# Recognising an Exposed Strand Face on a WD-Repeat Protein

## The surface and the starting interface

The site studied here poses a mixed chemical problem. An exposed phenylalanine on a strand asks for nonpolar cover, while a nearby arginine, a loop aspartate and several uncharged polar side chains ask for partners of their own. A binder must meet both demands at once. The target is a WD_REPEATS_REGION domain-containing protein from Schistosoma, possibly seen here as a single domain; WD repeats typically build propeller-shaped folds. The binder is a nanobody. Every structure and every outcome below is computed; none has been measured.

Target sequence: MAPLTTTVDQYKLSSLPTDGVTAVRFQPGKAAPQFLVASSWDCTVRIYDVASGSQRLFYQHSTPVLDTAFSDTVHVVSGSLDGELKLFDCNTNQSKFCTIE

Starting nanobody sequence: QVQLVESGGGLVQAGGTLKLSCAASGSDISKLIMAWYRQAPGKQRELVASIDNNGVTQYADSVKGRFTISKDNAENTLYLRMNSLKPEDTAVYYCKADEKRGYRAVDYWGQGTQVTVSS

In silico complex, binder last:
């Protein structure tokens, strides 16, 4: 894995979203994060390996995703236009709805 | 409206191989995000494998190295090749497609096909 401190000015990501990108966030808690997450108007959340630029994981909402972030090194939270919230577990590749009470 | 019809399920001995098919109509699968899910009795439906509109695949940890998802754009058909089957793979397998309609990602599901793996 190439470190983020290399002389490379740009990284090309594979499997780009097909509509506007609403958020991009790096994995927390590391000086050289391994992954980033992107949310999009195409209703997807996509997780990329920073070093290779390859999409590792993705999941969907029913409406455009307005924001996303890592809640820890292996969980991603996201919210979409219709108010849907999801918590995605990168280890199991499964998501579930988050209920706000 | 997208319609999905699964086939290829059946009874197989542990260690065996099956190939599931999901014939699609009403849209070109080359532009769709598609997936296989499964549901065993008394359990929640779980993702098995998915393939996005760029052909990038992902797999549930429990099936990696044994299952392969693929699209045949000419036949408008999604496949799941299942090798080294285990009794815990016994479930109804569902094909899913997601089509962007306006702002919404509308899901379509097939009827499911039963896979039974005997020990």
């Amino acid at each position: 894995m190439a470190p983020l401190t290399t002389t490379v000015d740009q990284y090309k990501l594979s499997s780009l979203p097909t509509d506007g990108v609403t958020a991009v966030r790096f994995q927390p808690g590391k000086a050289a994060p391994q992954f980033l997450v992107a949310s999009s108007w195409d209703c997807t959340v996509r997780i990329y390996d920073v070093a290779s630029g390859s999409q590792r994981l993705f999941y969907q909402h029913s409406t455009p995703v307005l924001d996303t972030a890592f809640s820890d090194t292996v969980h991603v939270v996201s919210g979409s236009l219709d108010g849907e919230l999801k918590l995605f577990d990168c280890n199991t590749n499964q998501s579930k709805f988050c209920t706000i009470e | 409206q997208v319609q999905l019809v699964e086939s290829g399920g059946g009874l197989v001995q542990a260690g065996g191989t099956l190939k599931l098919s999901c014939a699609a109509s009403g849209s070109d699968i080359s532009k769709l995000i598609m997936a296989w899910y499964r549901q065993a009795p008394g359990k929640q439906r779980e993702l098995v494998a998915s393939i996005d509109n760029n052909g990038v695949t992902q797999y549930a940890d429990s099936v990696k190295g044994r299952f392969t998802i693929s699209k045949d754009n000419a036949e408008n058909t999604l496949y799941l090749r299942m090798n080294s089957l285990k009794p815990e793979d016994t479930a109804v397998y569902y094909c899913k497609a997601d089509e962007k309609r306006g702002y919404r990602a509308v899901d379509y599901w097939g009827q499911g096909t039963q896979v039974t793996v005997s020990s």

Numbering runs sequentially along each chain and follows no antibody scheme. In the starting model, binder I33 (CDR1) and S50, D52 and Q58 (CDR2) cover target F58, with D52 also paired to target R46. In CDR3, K100 forms a salt bridge with target D19, and A105 lies along target C43 and S62. Each trial starts from the best design so far, and its substitutions are carried forward only if the variant is predicted to bind better.

## R46, Q55 and the S62 edge

Trial 1 combines D52N, N54G and A105I. D52 forms a salt bridge with target R46, hydrogen-bonds to Q55 and rests on F58; N54 sits against target S15; A105 contacts C43 and S62 and pairs with S62 backbone to backbone. This variant is predicted to be a much weaker binder than the best design so far. The model places the new side chains too uncertainly for their contacts to be read. One likely factor is charge: without D52, R46 loses its acidic partner.

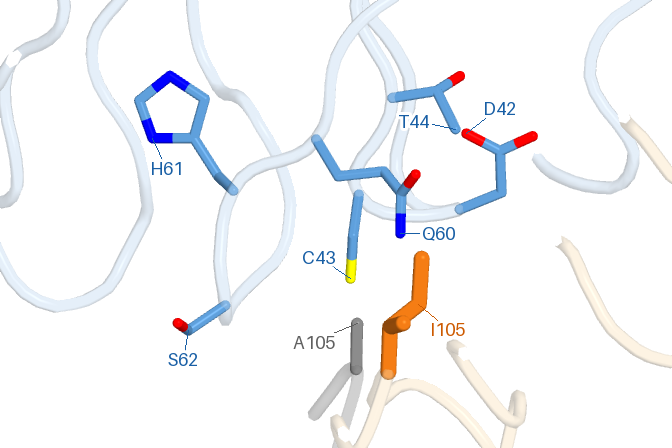
A105I, old side chain gray and new one orange, laid onto the earlier design's pose near target residues C43, Q60 and S62 in blue. Dashes in these pictures mark polar contacts in a single prediction; some don't hold up in repeat predictions, and the text doesn't count them.

Trial 2 combines N53D, Y103H and A105M. N53 makes only slight contact with target T18 and R46, Y103 lies against W41 and P64, and A105 is as before. What the three substitutions produce, where the target is concerned, is much tighter predicted binding, and all three are carried forward. D53 now forms a salt bridge with R46, while H103 and M105 keep their predecessors' contacts; K100 loses a hydrogen bond to the backbone of W41. The added negative charge facing R46 probably helps, though the trial cannot separate it from the other two changes.

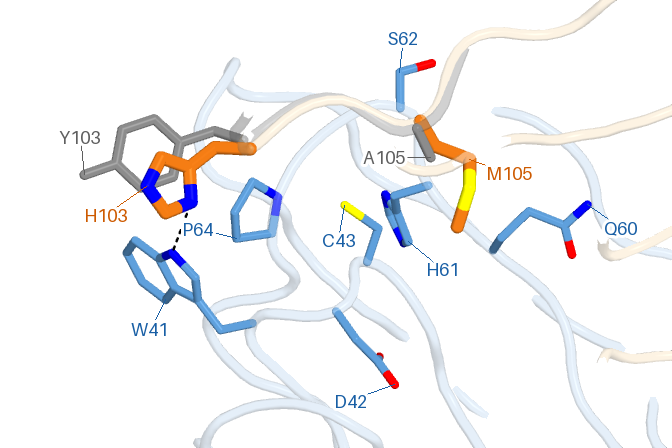
A105M and Y103H beside target residues W41, C43, S62 and P64.

## The F58–Q60 strand and its neighbours

Trial 3 combines I33T, D52S, V56S and Y59D. I33 packs against target F58 and Q60, D52 serves R46, Q55 and F58, V56 covers Q55, and the backbone of Y59 hydrogen-bonds to N93. In our computational screen, this set is predicted to weaken binding greatly. T33 gains a hydrogen bond to Q60 and S56 one to S15, and D59 keeps the backbone bond, but S52 retains only its contact with F58. The salt bridge from D53 disappears too, so R46 probably suffers from having no acidic partner.

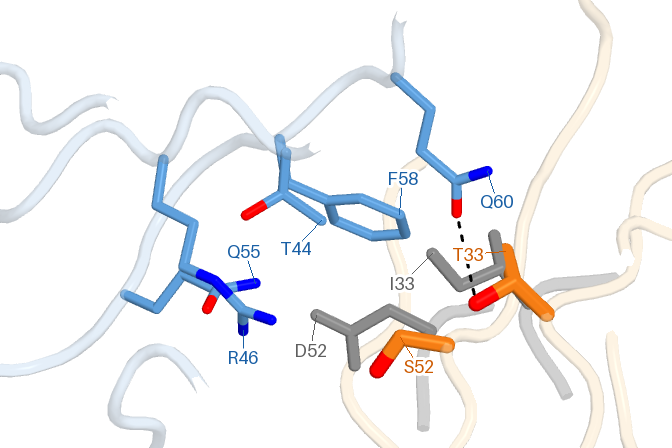
I33T and D52S near target residues R46, Q55, F58 and Q60.

Trial 4 combines I33V, V56N, D98Y and K100N. I33 and V56 have the roles just described; in CDR3, D98 hydrogen-bonds to target Q60, and K100 pairs with D19 and leans on D42. Relative to the best design so far, predicted target engagement is greatly reduced. No dependable arrangement emerges for the new residues. Tyrosine is much larger than aspartate, so Y98 may not fit beside Q60.

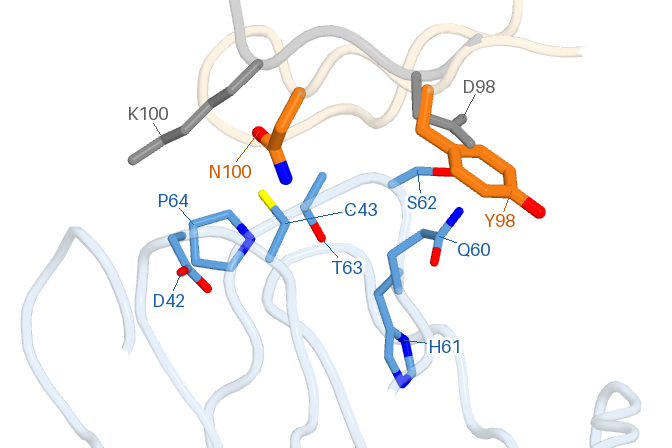
D98Y and K100N laid onto the earlier design's pose, near target residues D42, Q60 and S62.

Trial 5 combines I33L, D53G, N54G and V56P. The residues replaced are I33 on target F58 and Q60, D53 in its salt bridge with R46, N54 against S15, and V56 against Q55. Under these substitutions, the interface with the target is expected to become far weaker. The modelled contacts are again too unsure to interpret. Glycine has no side chain with which to replace D53's charge, a plausible part of the loss.

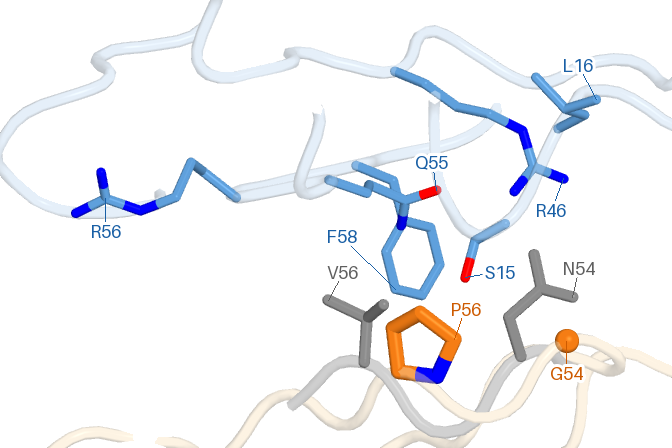
V56P and N54G near target residues S15, R46, Q55 and F58.

Trial 6 combines Q58F, D98E and R104Y. Q58, in CDR2, packs on target L57 and F58 and hydrogen-bonds to the backbone of F58; D98 bonds to Q60; R104 only grazes C43, S62 and T63. The variant is predicted to be a much weaker binder than the best design so far. Its interface cannot be drawn with any certainty. A phenylalanine side chain at binder position 58 cannot make the hydrogen bond that Q58 makes, which may matter here.

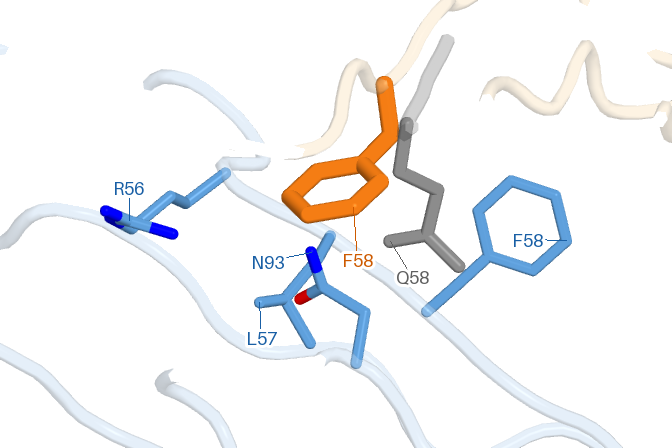
Q58F near target residues L57, F58 and N93.

Trial 7 combines I33L, I51D, D53N and D98S. I33 covers target F58 and Q60, I51 brushes F58, D53 pairs with R46, and D98 bonds to Q60. What this combination produces, where the target is concerned, is much weaker predicted binding. The new contacts remain unresolved. N53 is uncharged and cannot restore the salt bridge to R46, one likely contributor among four.

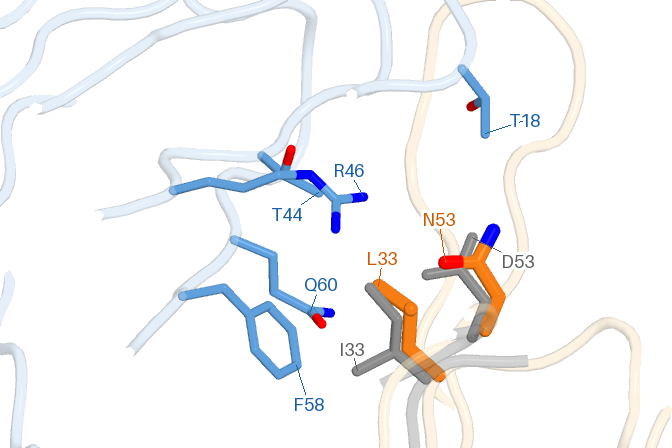
I33L and D53N near target residues R46, F58 and Q60.

## F58 and the W41–P64 patch

Trial 8 combines S50Y and H103Q. S50, in CDR2, packs on target F58, and H103, in CDR3, lies against W41 and P64. In our computational screen, the pair is predicted to weaken binding greatly. The model does not settle on a believable position for either residue. Q103 lacks the aromatic ring that both Y103 and H103 present to W41 and P64, and this may be part of the cost.

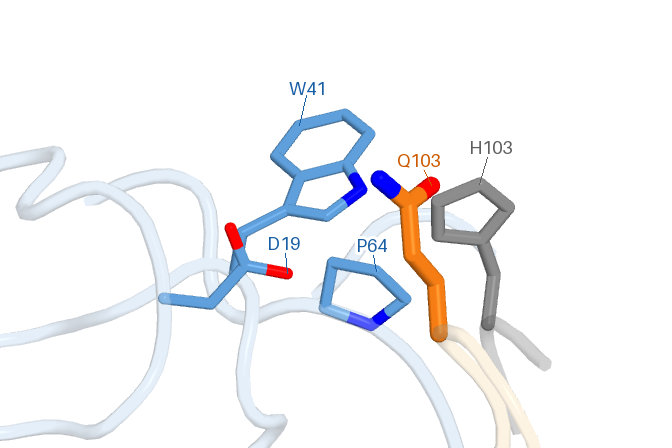
H103Q laid onto the earlier design's pose, near target residues D19, W41 and P64.

Trial 9 combines S50R and I51R. S50 packs on target F58, which I51 only skims. Predicted target engagement is greatly reduced relative to the best design so far. Yet R50 gains a hydrogen bond to the backbone of F58 and touches Y59, R51 still skims F58, and Q58 gains a hydrogen bond to N93. These contacts do not explain the result.

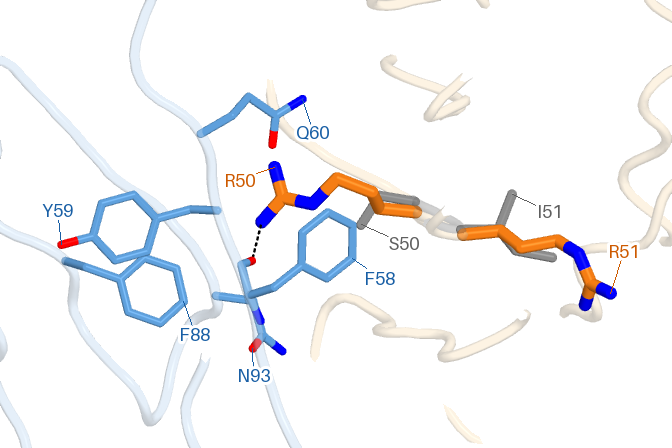
S50R and I51R near target residues F58, Y59 and N93.

Trial 10 combines I51W and D52V. I51 skims target F58, while D52 pairs with R46, hydrogen-bonds to Q55 and packs on F58. Under this pair, the interface with the target is expected to become far weaker. The altered contacts cannot be assigned. The side chain of V52 is nonpolar and cannot replace the hydrogen bond to Q55, a probable loss.

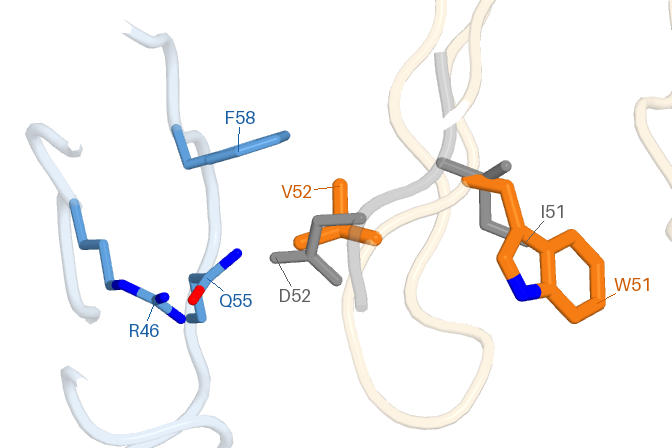
D52V and I51W near target residues R46, Q55 and F58.

Trial 11 combines I33R, S50N, K96Y and R104N. I33 covers target F58 and Q60, S50 covers F58, K96 lightly touches Q60, and R104 lightly touches C43, S62 and T63. The variant is predicted to be a much weaker binder than the best design so far. Where its side chains settle is unclear. R33 places a charge where a nonpolar side chain had covered F58, which is probably unfavourable.

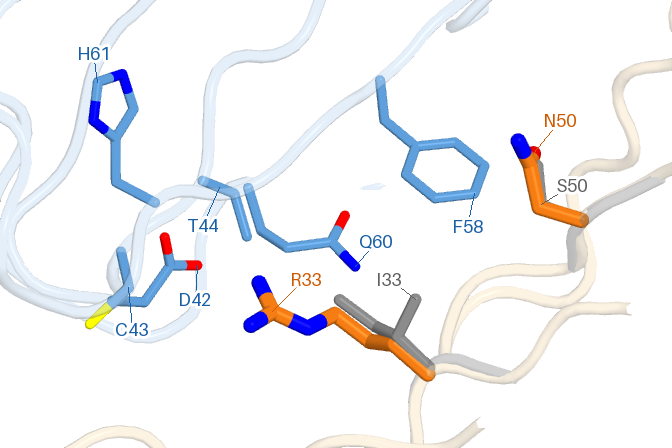
I33R and S50N laid onto the earlier design's pose, near target residues F58 and Q60.

## R46 and Q55 revisited

Trial 12 combines D52N and D107P. D52 pairs with target R46, hydrogen-bonds to Q55 and packs on F58; D107, late in CDR3, has no steady contact. What the two produce, where the target is concerned, is tighter predicted binding, and both are carried forward. N52 keeps Q55 and F58 but gives up the salt bridge, and N54 gains hydrogen bonds to R46 and Q55. S50 and D98 lose some packing, on F58 and Q60 respectively. D53 still supplies a negative charge to R46, which may be why the loss at position 52 is tolerated; P107 touches nothing steadily, and its share is unknown.

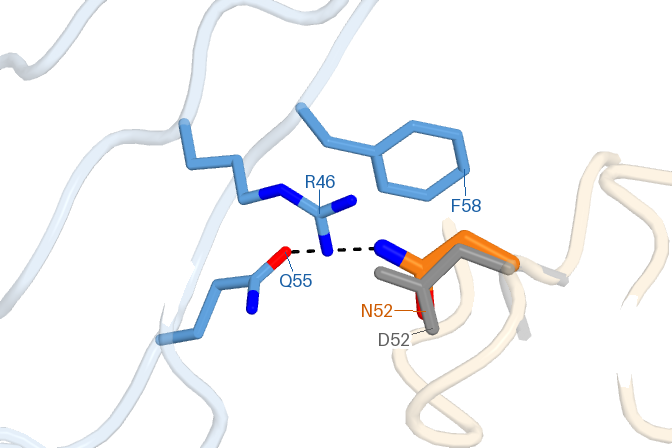
D52N near target residues R46, Q55 and F58.

Trial 13 combines D53K, V56I, Y59E and K100H. D53 pairs with target R46, V56 packs on Q55 and F58, the backbone of Y59 bonds to N93, and K100 pairs with D19 and rests on D42. In our computational screen, the set is predicted to weaken binding greatly. The resulting contacts are not resolved. K53 would set a positive charge near positive R46, a likely source of repulsion.

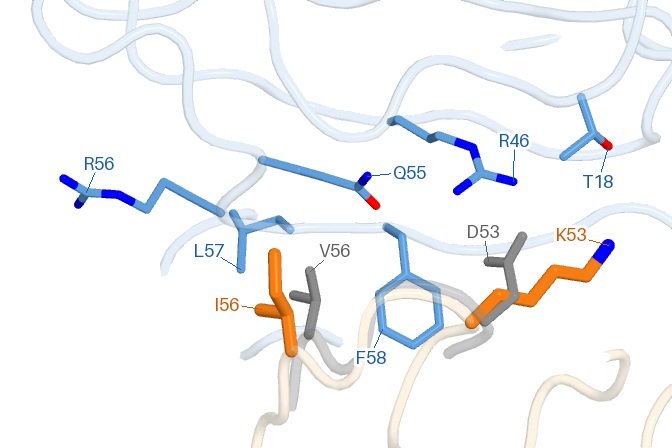
V56I and D53K laid onto the earlier design's pose, near target residues R46, Q55 and F58.

Trial 14 combines S50A, N54H and D98N. S50 now barely reaches target F58, N54 touches S15 and hydrogen-bonds to R46 and Q55, and D98 bonds to Q60. Predicted target engagement is greatly reduced relative to the best design so far. The model leaves the new contacts undefined. H54 is bulkier than N54 and may fit poorly among these partners.

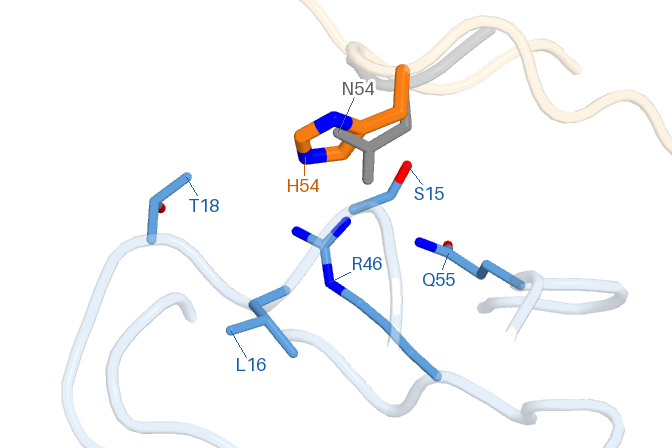
N54H laid onto the earlier design's pose, near target residues S15, R46 and Q55.

Trial 15 combines D53E and V56A. D53 pairs with target R46, and V56 packs on Q55 and F58. Under this pair, the interface with the target is expected to become far weaker. E53 keeps the salt bridge and A56 keeps both contacts; S50 packs on F58 again, while Q58 loses N93. The longer E53 also brings its negative charge close to target D42, and that repulsion may contribute.

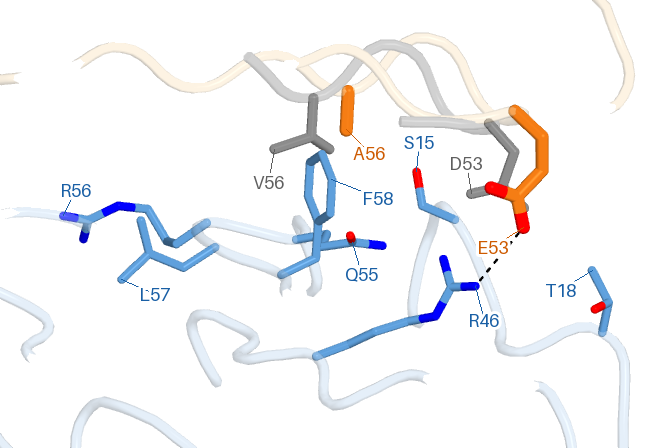
V56A and D53E near target residues R46, Q55 and F58.

## D19, D42 and the strand edge

Trial 16 combines I29V, S50N, K100L and G102Y. S50 barely reaches target F58, K100 pairs with D19 and packs on D42, and neither I29 in CDR1 nor G102 in CDR3 has a steady contact. The variant is predicted to be a stronger binder than the best design so far, and all four substitutions are carried forward. N50 packs on F58, and L100 stays against D42 without the salt bridge. H103 gains a hydrogen bond to D19, which may offset the lost charge pairing. V29 and Y102 still make no steady contact, and the trial does not divide the credit.

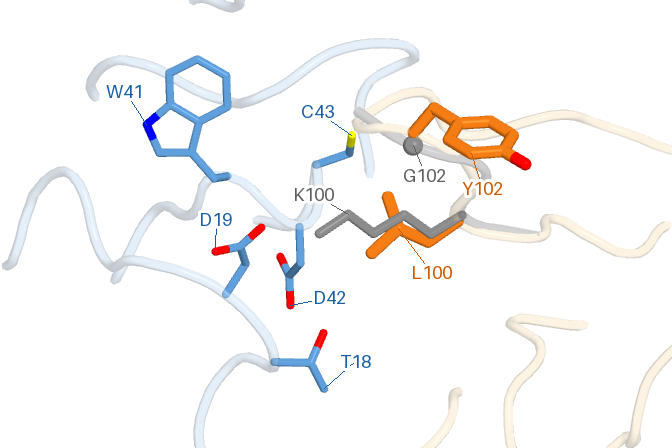
K100L and G102Y near target residues D19, W41 and D42.

Trial 17 combines N52D, N54D, D98P and L100F. N52 hydrogen-bonds to target Q55 and packs on F58, N54 serves S15, R46 and Q55, D98 bonds to Q60, and L100 packs on D42. What the four produce, where the target is concerned, is much weaker predicted binding. Their contacts cannot be read reliably. Proline's side chain cannot replace D98's hydrogen bond to Q60, one possible cause.

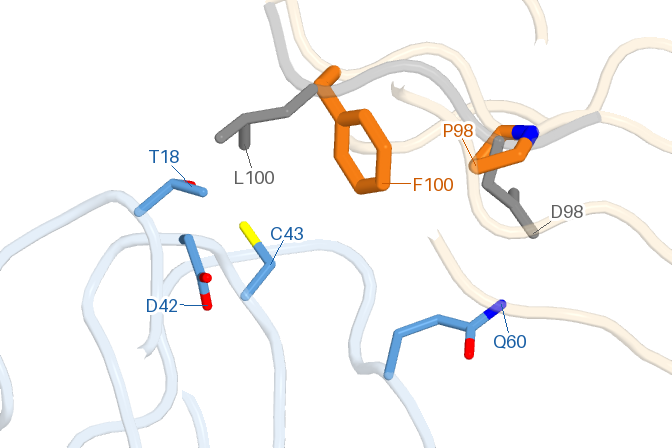
L100F and D98P laid onto the earlier design's pose, near target residues D42 and Q60.

Trial 18 combines N50Q, V56L, Q58H and M105E. N50 packs on target F58; V56 covers Q55 and F58; Q58 packs on L57, F58 and N93 and bonds to the backbone of F58; M105 packs on C43, Q60 and S62 and pairs with S62 through its backbone. In our computational screen, the set is predicted to weaken binding greatly. No clear picture of the new contacts results. E105 puts a charge where nonpolar M105 had packed, a likely penalty.

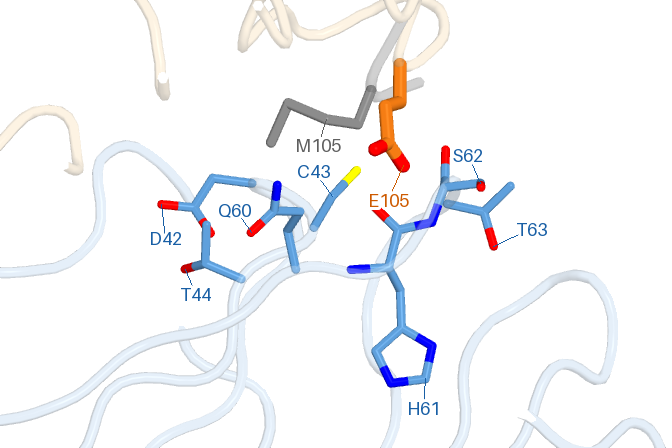
M105E laid onto the earlier design's pose, near target residues C43, Q60 and S62.

Trial 19 combines N52D, D53K, N54T and Y59F. N52 serves target Q55 and F58, D53 pairs with R46, N54 serves S15, R46 and Q55, and Y59 lightly touches T92 and N93. Predicted target engagement is greatly reduced relative to the best design so far. D52 forms a salt bridge with R46, but K53 only grazes T18, T54 keeps S15 alone, and F59 has no steady contact. V56 and Q58 also lose packing, on F58 and N93. K53's positive charge near R46 probably works against binding.

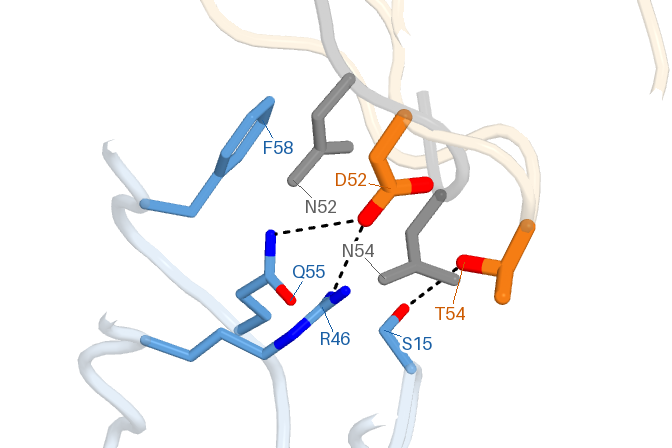
N52D and N54T near target residues S15, R46, Q55 and F58.

The overall best design is therefore the one reached in trial 16, predicted to bind far better than the starting nanobody.

Overall best design: QVQLVESGGGLVQAGGTLKLSCAASGSDVSKLIMAWYRQAPGKQRELVANINDNGVTQYADSVKGRFTISKDNAENTLYLRMNSLKPEDTAVYYCKADELRYHRMVPYWGQGTQVTVSS

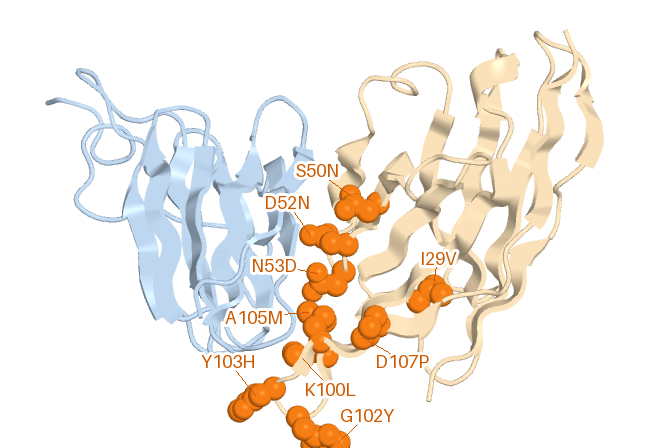
The whole complex, target pale blue and binder pale orange, with side chains that differ from the start as orange spheres.

## What this target wants from a binder

The predictions favor a nonpolar and polar cover over target F58, built from I33, N50, N52, V56 and Q58. At position 33, T, V, L and R all appear in much weaker variants, as do six replacements for V56 and both F and H at position 58. N50 belongs to the best design but also to one poor combination, so its value may depend on context.

Around target R46, the predictions favor aspartate at position 53, with asparagine at 52 and 54. G, N, K and E at position 53 all coincide with large predicted losses, and lysine is the clearest choice to avoid on grounds of charge. N52 appears in a favorable variant only once D53 is present.

In CDR3, the predictions favor D98 for Q60, a nonpolar L100 against D42, H103 for D19, W41 and P64, and M105 along C43, Q60 and S62. Position 103 seems to want an aromatic ring that can also hydrogen-bond, and position 105 a flexible, uncharged side chain; I and E there both accompany large losses.

Every trial changes at least two residues, so these are preferences drawn from combinations, not isolated effects. Trial 9 adds a caution: extra modelled contacts do not guarantee stronger predicted binding.